Scientist: Which surface does this 75-residue minibinder cover? Its target is a DNA-binding response regulator from Gemmatimonadota.

The target sequence is MKRILIVEDNVDLASGLKRNLEVEGHKAVVAGTAADAIETCMREAPDLLVLDLGLPDRDGYYVLEQLRSRGCNAPVLILSARGLEADKVKGFRLGADDYVTKPFGVVELMARIGAHLRRAGADDASANGGALGDDALQQRFGLTDRQVEVARLLAQGLSNAEIAETLGLSTYTARNHTEAVLLKLGASTRARVGAILRGQA

The starting binder is MSELERRKEKYYRMFRRKFGLPDFTFEELLRAIERAKRLLGPRDADSMSDLELKHFLAFALGNYLQRAERRARRQ

Computed backbone of the complex, before any changes:
């Protein structure tokens, strides 16, 4: 069970997302304003935020800036009607981990949330170990640039479908990359990939 | 009964049991579906996978419960 903060002033949207997260076995809390979002994040310490930019008191970019400046490193997925490339670039520059435009697919959104929750957990584990850098992985195992990306996501526990979604690939292409990565790493199972990348083979 | 209606009824029963919703009828779920389409965009329900249908119906349920709660407080 993970805690998700939904920052959204549209009550119908927030309630629909809340129920979906609960169906997935998570706890969800809703903040309808920027001020509420900042206060709730500091109080509840959520594992992920779903952040709308169009809030009634302050722009959602303000929320993101405030949370990052206060040391909140929880993944932030922006969910916004603003779809211009400049809007997305600004979100990522300010520290967002993903950007989804409205209207959206609920299955896609739930999958992206799940992937970011898994990535955050794997990053915490990696911070406690000596992980090999990308150049070392390429030199030691002969991985291409794309295969290093796939290997990192495998170490986070992502499925082929989740890797495909993360990298903008078909599931078929992601599976082929996964097979190639396992072969090059000498990994008998996906579960061994994380240990190999940490140099514990 | 159509296969789609059977699939919707399956999730309706699951949600009622999981969330303890004695006042929530299948007909009320169907009406909530139409409201949810405005937020999620039009969908061809016949082409939805089972996973897609589950999440779409859960979304509609959330909308229904929020509106029902608001109506109860106004009385």
């Amino acid at each position: 069970m993970k805690r998700i903060l939904i920052v959204e002033d549209n009550v119908d949207l927030a309630s629909g997302l809340k129920r979906n997260l609960e169906v997935e076995g998570h706890k969800a809390v809703v903040a309808g304003t920027a001020a509420d979002a900042i206060e709730t994040c500091m109080r509840e310490a959520p594992d992920l935020l779903v952040l709308d930019l169009g809030l009634p008191d302050r722009d959602g970019y303000y929320v993101l800036e405030q949370l990052r400046s206060r040391g909140c490193n929880a993944p932030v997925l922006i969910l916004s009607a603003r779809g211009l490339e400049a809007d997305k670039v600004k979100g990522f520059r300010l520290g967002a981990d993903d950007y989804v435009t409205k209207p959206f697919g609920v299955v896609e959104l739930m999958a992206r949330i799940g992937a970011h929750l898994r990535r955050a957990g794997a990053d915490d584990a990696s911070a406690n170990g000596g992980a090999l850098g990308d150049d070392a992985l390429q030199q030691r195992f002969g991985l291409t640039d794309r295969q290093v990306e796939v290997a990192r996501l495998l170490a986070q526990g992502l499925s082929n479908a989740e890797i495909a979604e993360t990298l903008g690939l078909s599931t078929y292409t992601a599976r082929n990359h996964t097979e190639a990565v396992l072969l090059k790493l000498g990994a008998s199972t996906r579960a061994r990939v994380g240990a190999i990348l940490r140099g514990q083979a | 009964m159509s296969e789609l209606e059977r699939r919707k009824e399956k999730y309706y029963r699951m949600f009622r049991r999981k969330f303890g919703l004695p006042d929530f009828t299948f007909e009320e779920l169907l009406r909530a579906i139409e409201r949810a389409k405005r937020l999620l965009g039009p969908r061809d329900a016949d082409s939805m996978s089972d996973l897609e249908l589950k999440h779409f119906l859960a979304f509609a349920l959330g909308n229904y419960l929020q509106r029902a709660e608001r109506r109860a407080r106004r009385q």

Colleague: It covers the target helix running from Val11 to Glu24 and a neighbouring hydrophobic patch of Phe104, Val106, Val107 and Met110. All structures and binding outcomes here are computed, with no measurements behind them. Each variant is compared with the template, the best design so far.

Scientist: Take F19M, A58P and L65N. Binder Phe19 rests on target Arg19 and Val23, Ala58 sits against target Asn20, and Leu65 grazes target Arg19. Is this a better binder?

Colleague: No, it is predicted to be far poorer, with no reliable bound arrangement. Proline probably disrupts the binder's third helix, though the three changes cannot be separated.

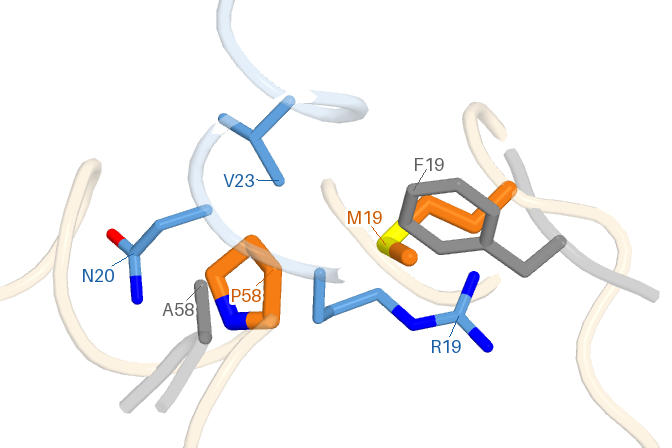
A58P and F19M overlaid on the template's pose near target Arg19, Asn20 and Val23, with old side chains gray, new ones orange and target residues blue. Each close-up shows one of several predicted models, with close polar atoms joined by dashes; only those that persist from model to model count as bonds in the text.

Scientist: Next come H55R and F56V. Binder His55 hydrogen-bonds to target Asn20 and Glu24 and lies against Val106, Val107 and Met110; binder Phe56 has no lasting contact. True or false: affinity rises.

Colleague: True, predicted affinity goes up, and this becomes the template. Arg55 keeps the hydrophobic contacts and a backbone hydrogen bond to Asn20, and forms a salt bridge with Glu24, as does binder Lys54. Val56 only brushes target Val106. Charge pairing plausibly helps, but neither change is tested alone.

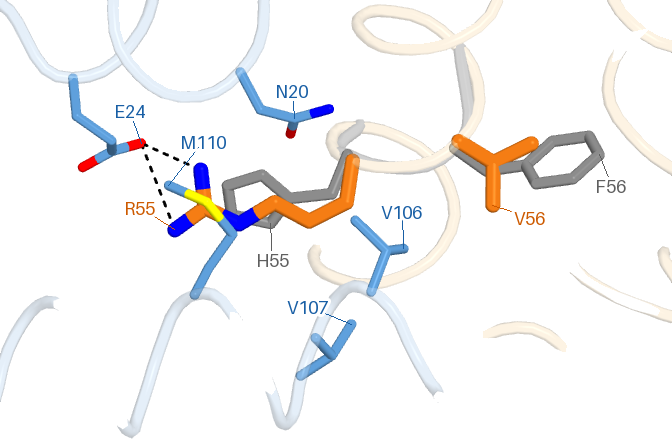
H55R and F56V beside target Asn20, Glu24, Val106, Val107 and Met110.

Scientist: Say we make F15Q, L40I and R55M. Binder Phe15 touches target Val23, Leu40 touches target Phe104, and Arg55 pairs with target Glu24. Gain, loss or no real change?

Colleague: A large predicted loss. Met55 keeps the hydrophobic patch, but both salt bridges to Glu24 vanish. Binder Gln15 and Phe19 no longer hold Val23, although Ile40 adds target Val106. Losing the charge pairs and the Val23 packing may both matter.

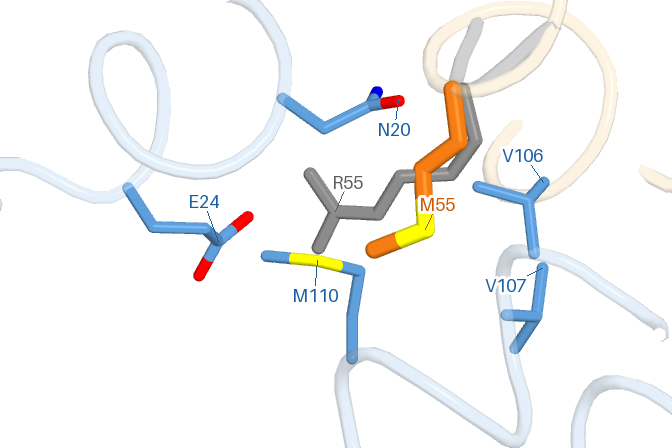
R55M with target Asn20, Glu24, Val106, Val107 and Met110.

Scientist: Predict the consequence of F19I with L61T. Binder Phe19 and Leu61 both lean on target Arg19, and Phe19 also covers Val23.

Colleague: Probably weaker engagement. Ile19 makes no lasting contact, Thr61 hardly reaches Arg19, and binder Gly62 loses its backbone hydrogen bond to target Ser15. The smaller, branched side chains seem too short to cover this edge.

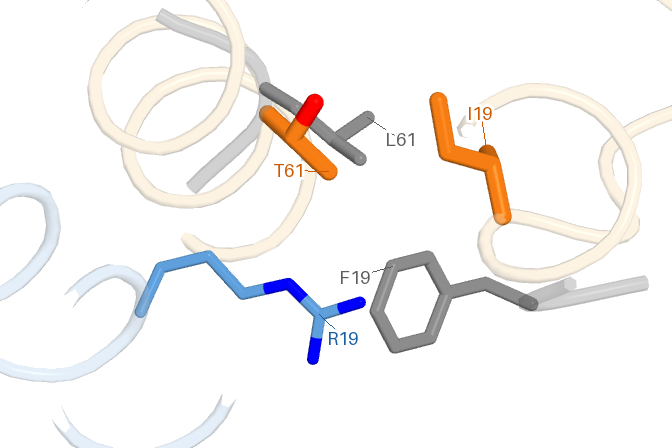
F19I and L61T near target Arg19.

Scientist: Binder Leu51, in the third helix, sits against target Val107. Is binding lower or higher after L51F?

Colleague: Lower, in the prediction. Phe51 still meets Val107, and binder Arg55 gains a hydrogen bond to the backbone of target Asn20, but the Lys54 salt bridge to target Glu24 goes. The bulky ring may shift its neighbours without finding a new partner.

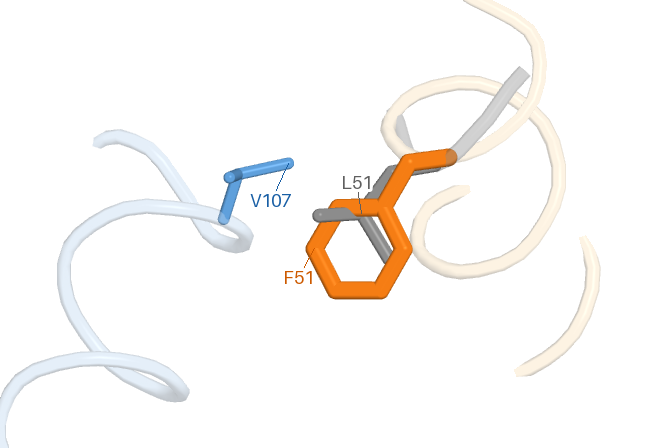
L51F beside target Val107.

Scientist: Do L40Y and L65D make a better binder? Binder Leu40, in the second helix, touches target Phe104, while Leu65 skims target Arg19.

Colleague: No, a far poorer one is predicted. Yet Tyr40 reaches target Leu13, Phe104 and Val106, with a backbone hydrogen bond to Val106, and Asp65 forms a salt bridge with Arg19. These contacts don't explain the drop. Aspartate is a poor helix former, which might contribute.

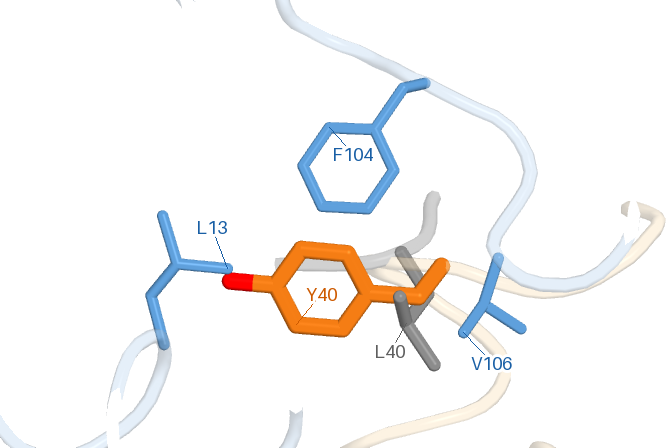
L40Y among target Leu13, Phe104 and Val106.

Scientist: Binder Arg67 forms a salt bridge with target Asp12. True or false: R67I boosts affinity.

Colleague: False; predicted affinity stays about level. Ile67 has no lasting contact, while binder Phe19 picks up target Glu22. The bridge seems dispensable, perhaps because water competes for charges at the rim.

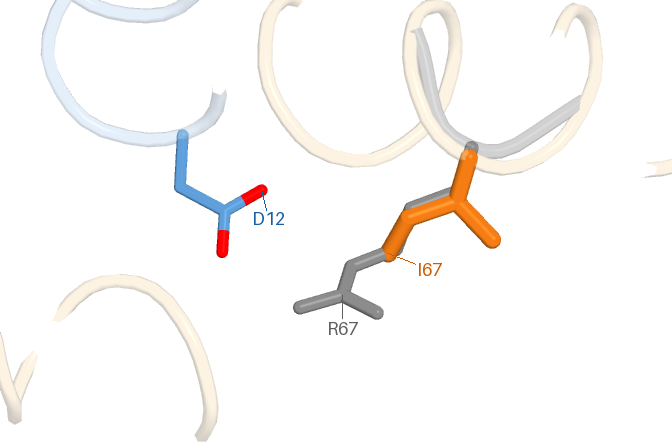
R67I near target Asp12.

Scientist: Suppose we combine K18Y, F19Y and R67A. Binder Lys18 grazes target Glu22 and Val23, Phe19 lies on target Arg19 and Val23, and Arg67 pairs with target Asp12. Gain, loss or neither?

Colleague: A large computed loss, with no dependable placement on the target. Since the Arg67 bridge appears expendable, suspicion falls on the two tyrosines, which may crowd the first helix's contact area.

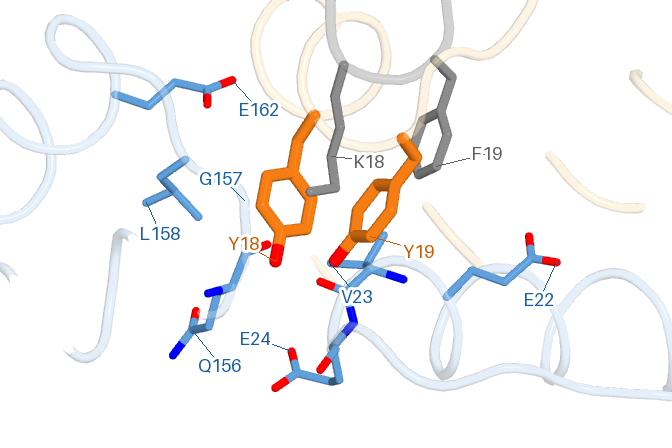
F19Y and K18Y overlaid on the template's pose, with target Glu22, Val23, Glu24 and Leu158 among the residues drawn.

Scientist: Binder Phe59 nestles against target Leu13, Gly16 and Leu17. What would F59E do to engagement?

Colleague: Probably weaken it greatly; no convincing complex emerges. Target Gly16 has no side chain, leaving room for a ring between the leucines. Glutamate would likely bury a charge there and give up that hydrophobic fit.

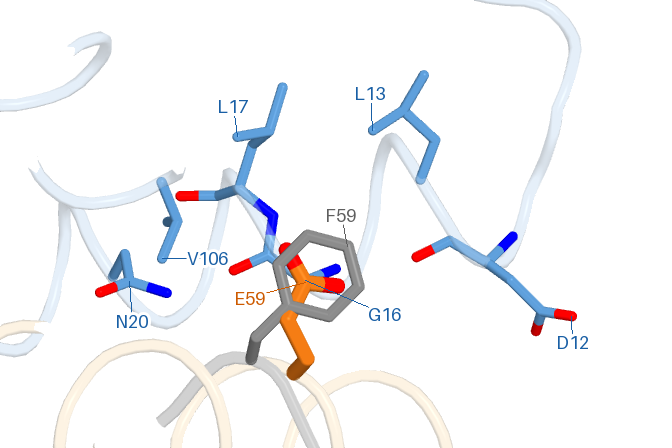
F59E overlaid on the template's pose among target Asp12, Leu13, Gly16, Leu17, Asn20 and Val106.

Scientist: Now F15I, F19A and G62E. Both binder phenylalanines touch target Val23, Phe19 also meets target Arg19, and the Gly62 backbone hydrogen-bonds to target Ser15. Lower or higher binding?

Colleague: Much lower, as modelled, and the binder finds no trustworthy position. Two rings disappear, and glutamate may not fit where the helices approach so closely. Any of these could be responsible.

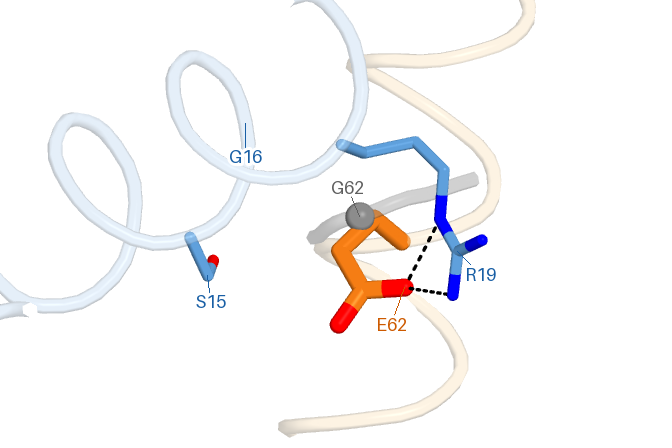
G62E beside target Ser15, Gly16 and Arg19.

Scientist: Binder Leu39, in the second helix, contacts target Asp12 and Leu13. Is the L39I version a better binder?

Colleague: Yes, it is predicted to be, and it becomes the template. Ile39 keeps both partners, and binder Arg43 gains a hydrogen bond to the backbone of target Phe104. The different branching may seat this region more favorably.

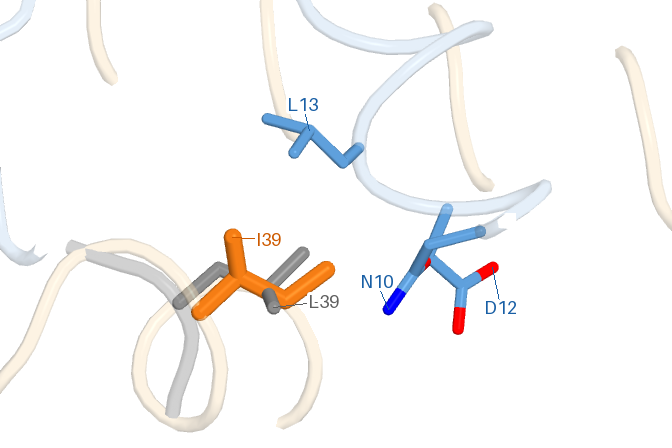
L39I near target Asn10, Asp12 and Leu13.

Scientist: Consider L51K, Q66E and R67Y. Binder Leu51 touches target Val107, Gln66 touches target Val11 and Ser15, and Arg67 pairs with target Asp12. True or false: affinity increases.

Colleague: False; computed affinity is roughly unchanged. Lys51 and Glu66 keep those contacts, presumably through their carbon chains. Tyr67 gives up the bridge, and binder Arg70 settles against Val11. This again suggests a tolerant rim.

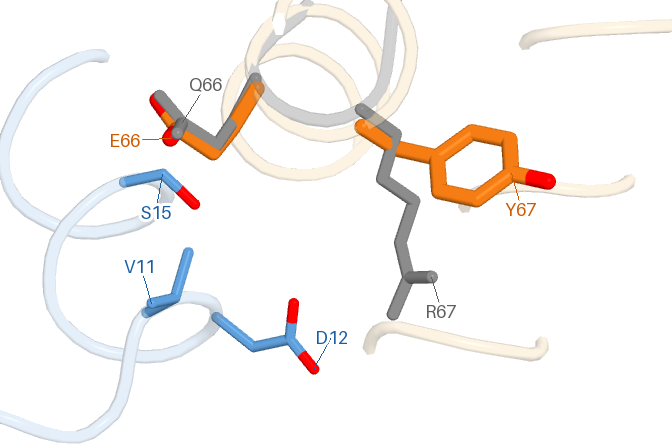
Q66E and R67Y near target Val11, Asp12 and Ser15.

Scientist: Say we introduce K8M, E28D and A45T, in the binder's first helix, second helix and a loop. None of the old residues holds the target. Gain, loss or no real change?

Colleague: A predicted gain, so all three enter the template. The new residues make no lasting contact either, though binder Phe19 adds target Glu22. An effect on the binder's own fold is possible, but the contacts offer little explanation.

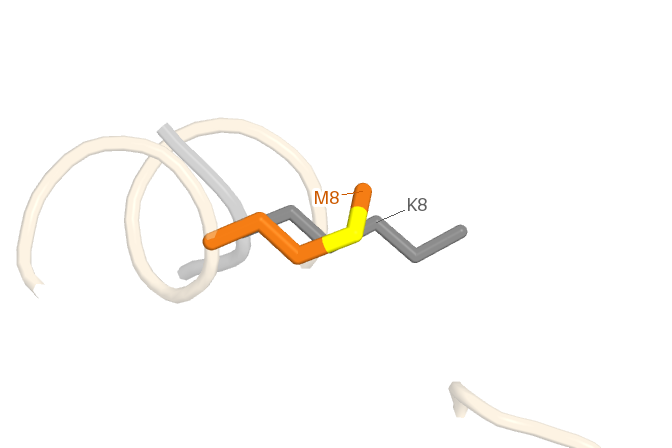
K8M, with no target residue close enough to draw.

Scientist: Predict the effect of A58K with R70M. Binder Ala58 lies against target Asn20, and Arg70 only skims target Val11.

Colleague: Probably far weaker engagement, with no credible docked structure. Lysine may be too long for the space beside Asn20, although R70M could share the responsibility.

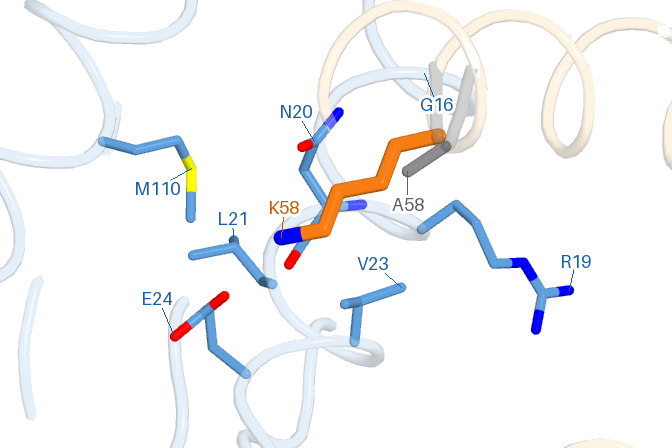
A58K overlaid on the template's pose, with target Gly16, Arg19, Asn20, Val23 and Glu24 among the residues drawn.

Scientist: Is binding lower or higher after R55Q and A58S? Binder Arg55 spans target Asn20, Glu24 and the hydrophobic patch, and Ala58 touches Asn20.

Colleague: Predicted binding is lower. Gln55 keeps target Val106, Val107 and Met110 but loses Asn20 and Glu24. Ser58 hydrogen-bonds to Asn20 and touches target Val23, which apparently fails to compensate. As with methionine, a neutral residue at 55 accompanies a decline, though neither comes alone.

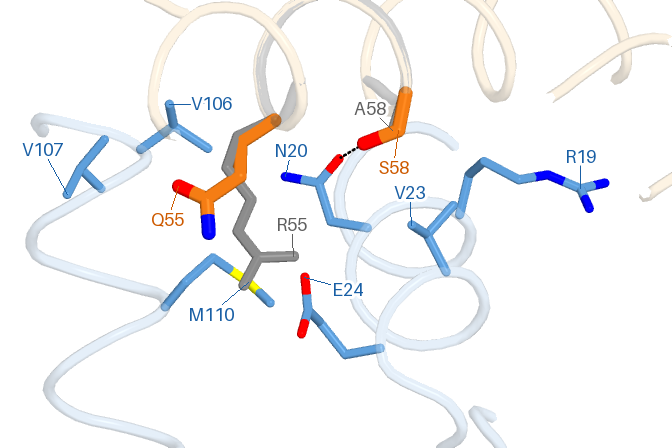
R55Q and A58S with target Arg19, Asn20, Val23, Glu24, Val106, Val107 and Met110.

Scientist: Which design is best overall?

Colleague: The template carrying K8M, E28D, L39I, A45T, H55R and F56V, which is predicted to bind far better than the start.

Its sequence is MSELERRMEKYYRMFRRKFGLPDFTFEDLLRAIERAKRILGPRDTDSMSDLELKRVLAFALGNYLQRAERRARRQ

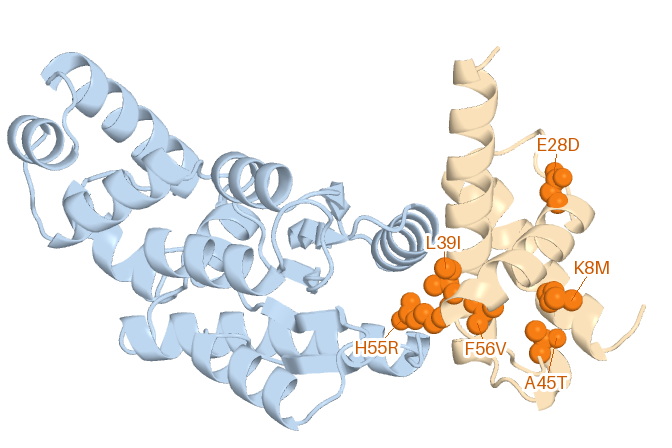
The final complex, with the target pale blue, the binder pale orange and side chains that differ from the start as orange spheres.

Scientist: What does this target want from a binder?

Colleague: The predictions favor a third helix with hydrophobic Phe59 over target Leu13, Gly16 and Leu17, and a long, positive Arg55 that covers the hydrophobic patch while joining Lys54 at target Glu24. Binder Asn63 supplies hydrogen bonds to target Asp12 and Ser15, though it is never varied.

On the flanks, they favor binder Ile39 against target Asp12 and Leu13, and retaining Leu40 on target Phe104. Binder Phe15, Phe19 and Leu61 cover target Val23 and Arg19 between them. Those three, along with the small Ala58 and Gly62, look worth keeping, although that evidence comes from combined changes. Binder positions 66 and 67 appear more forgiving.

The predictions argue against a negative charge at binder position 59, an aromatic ring at 51 and, less certainly, proline or a long side chain at 58. They also caution against treating extra contacts as proof of a better fit.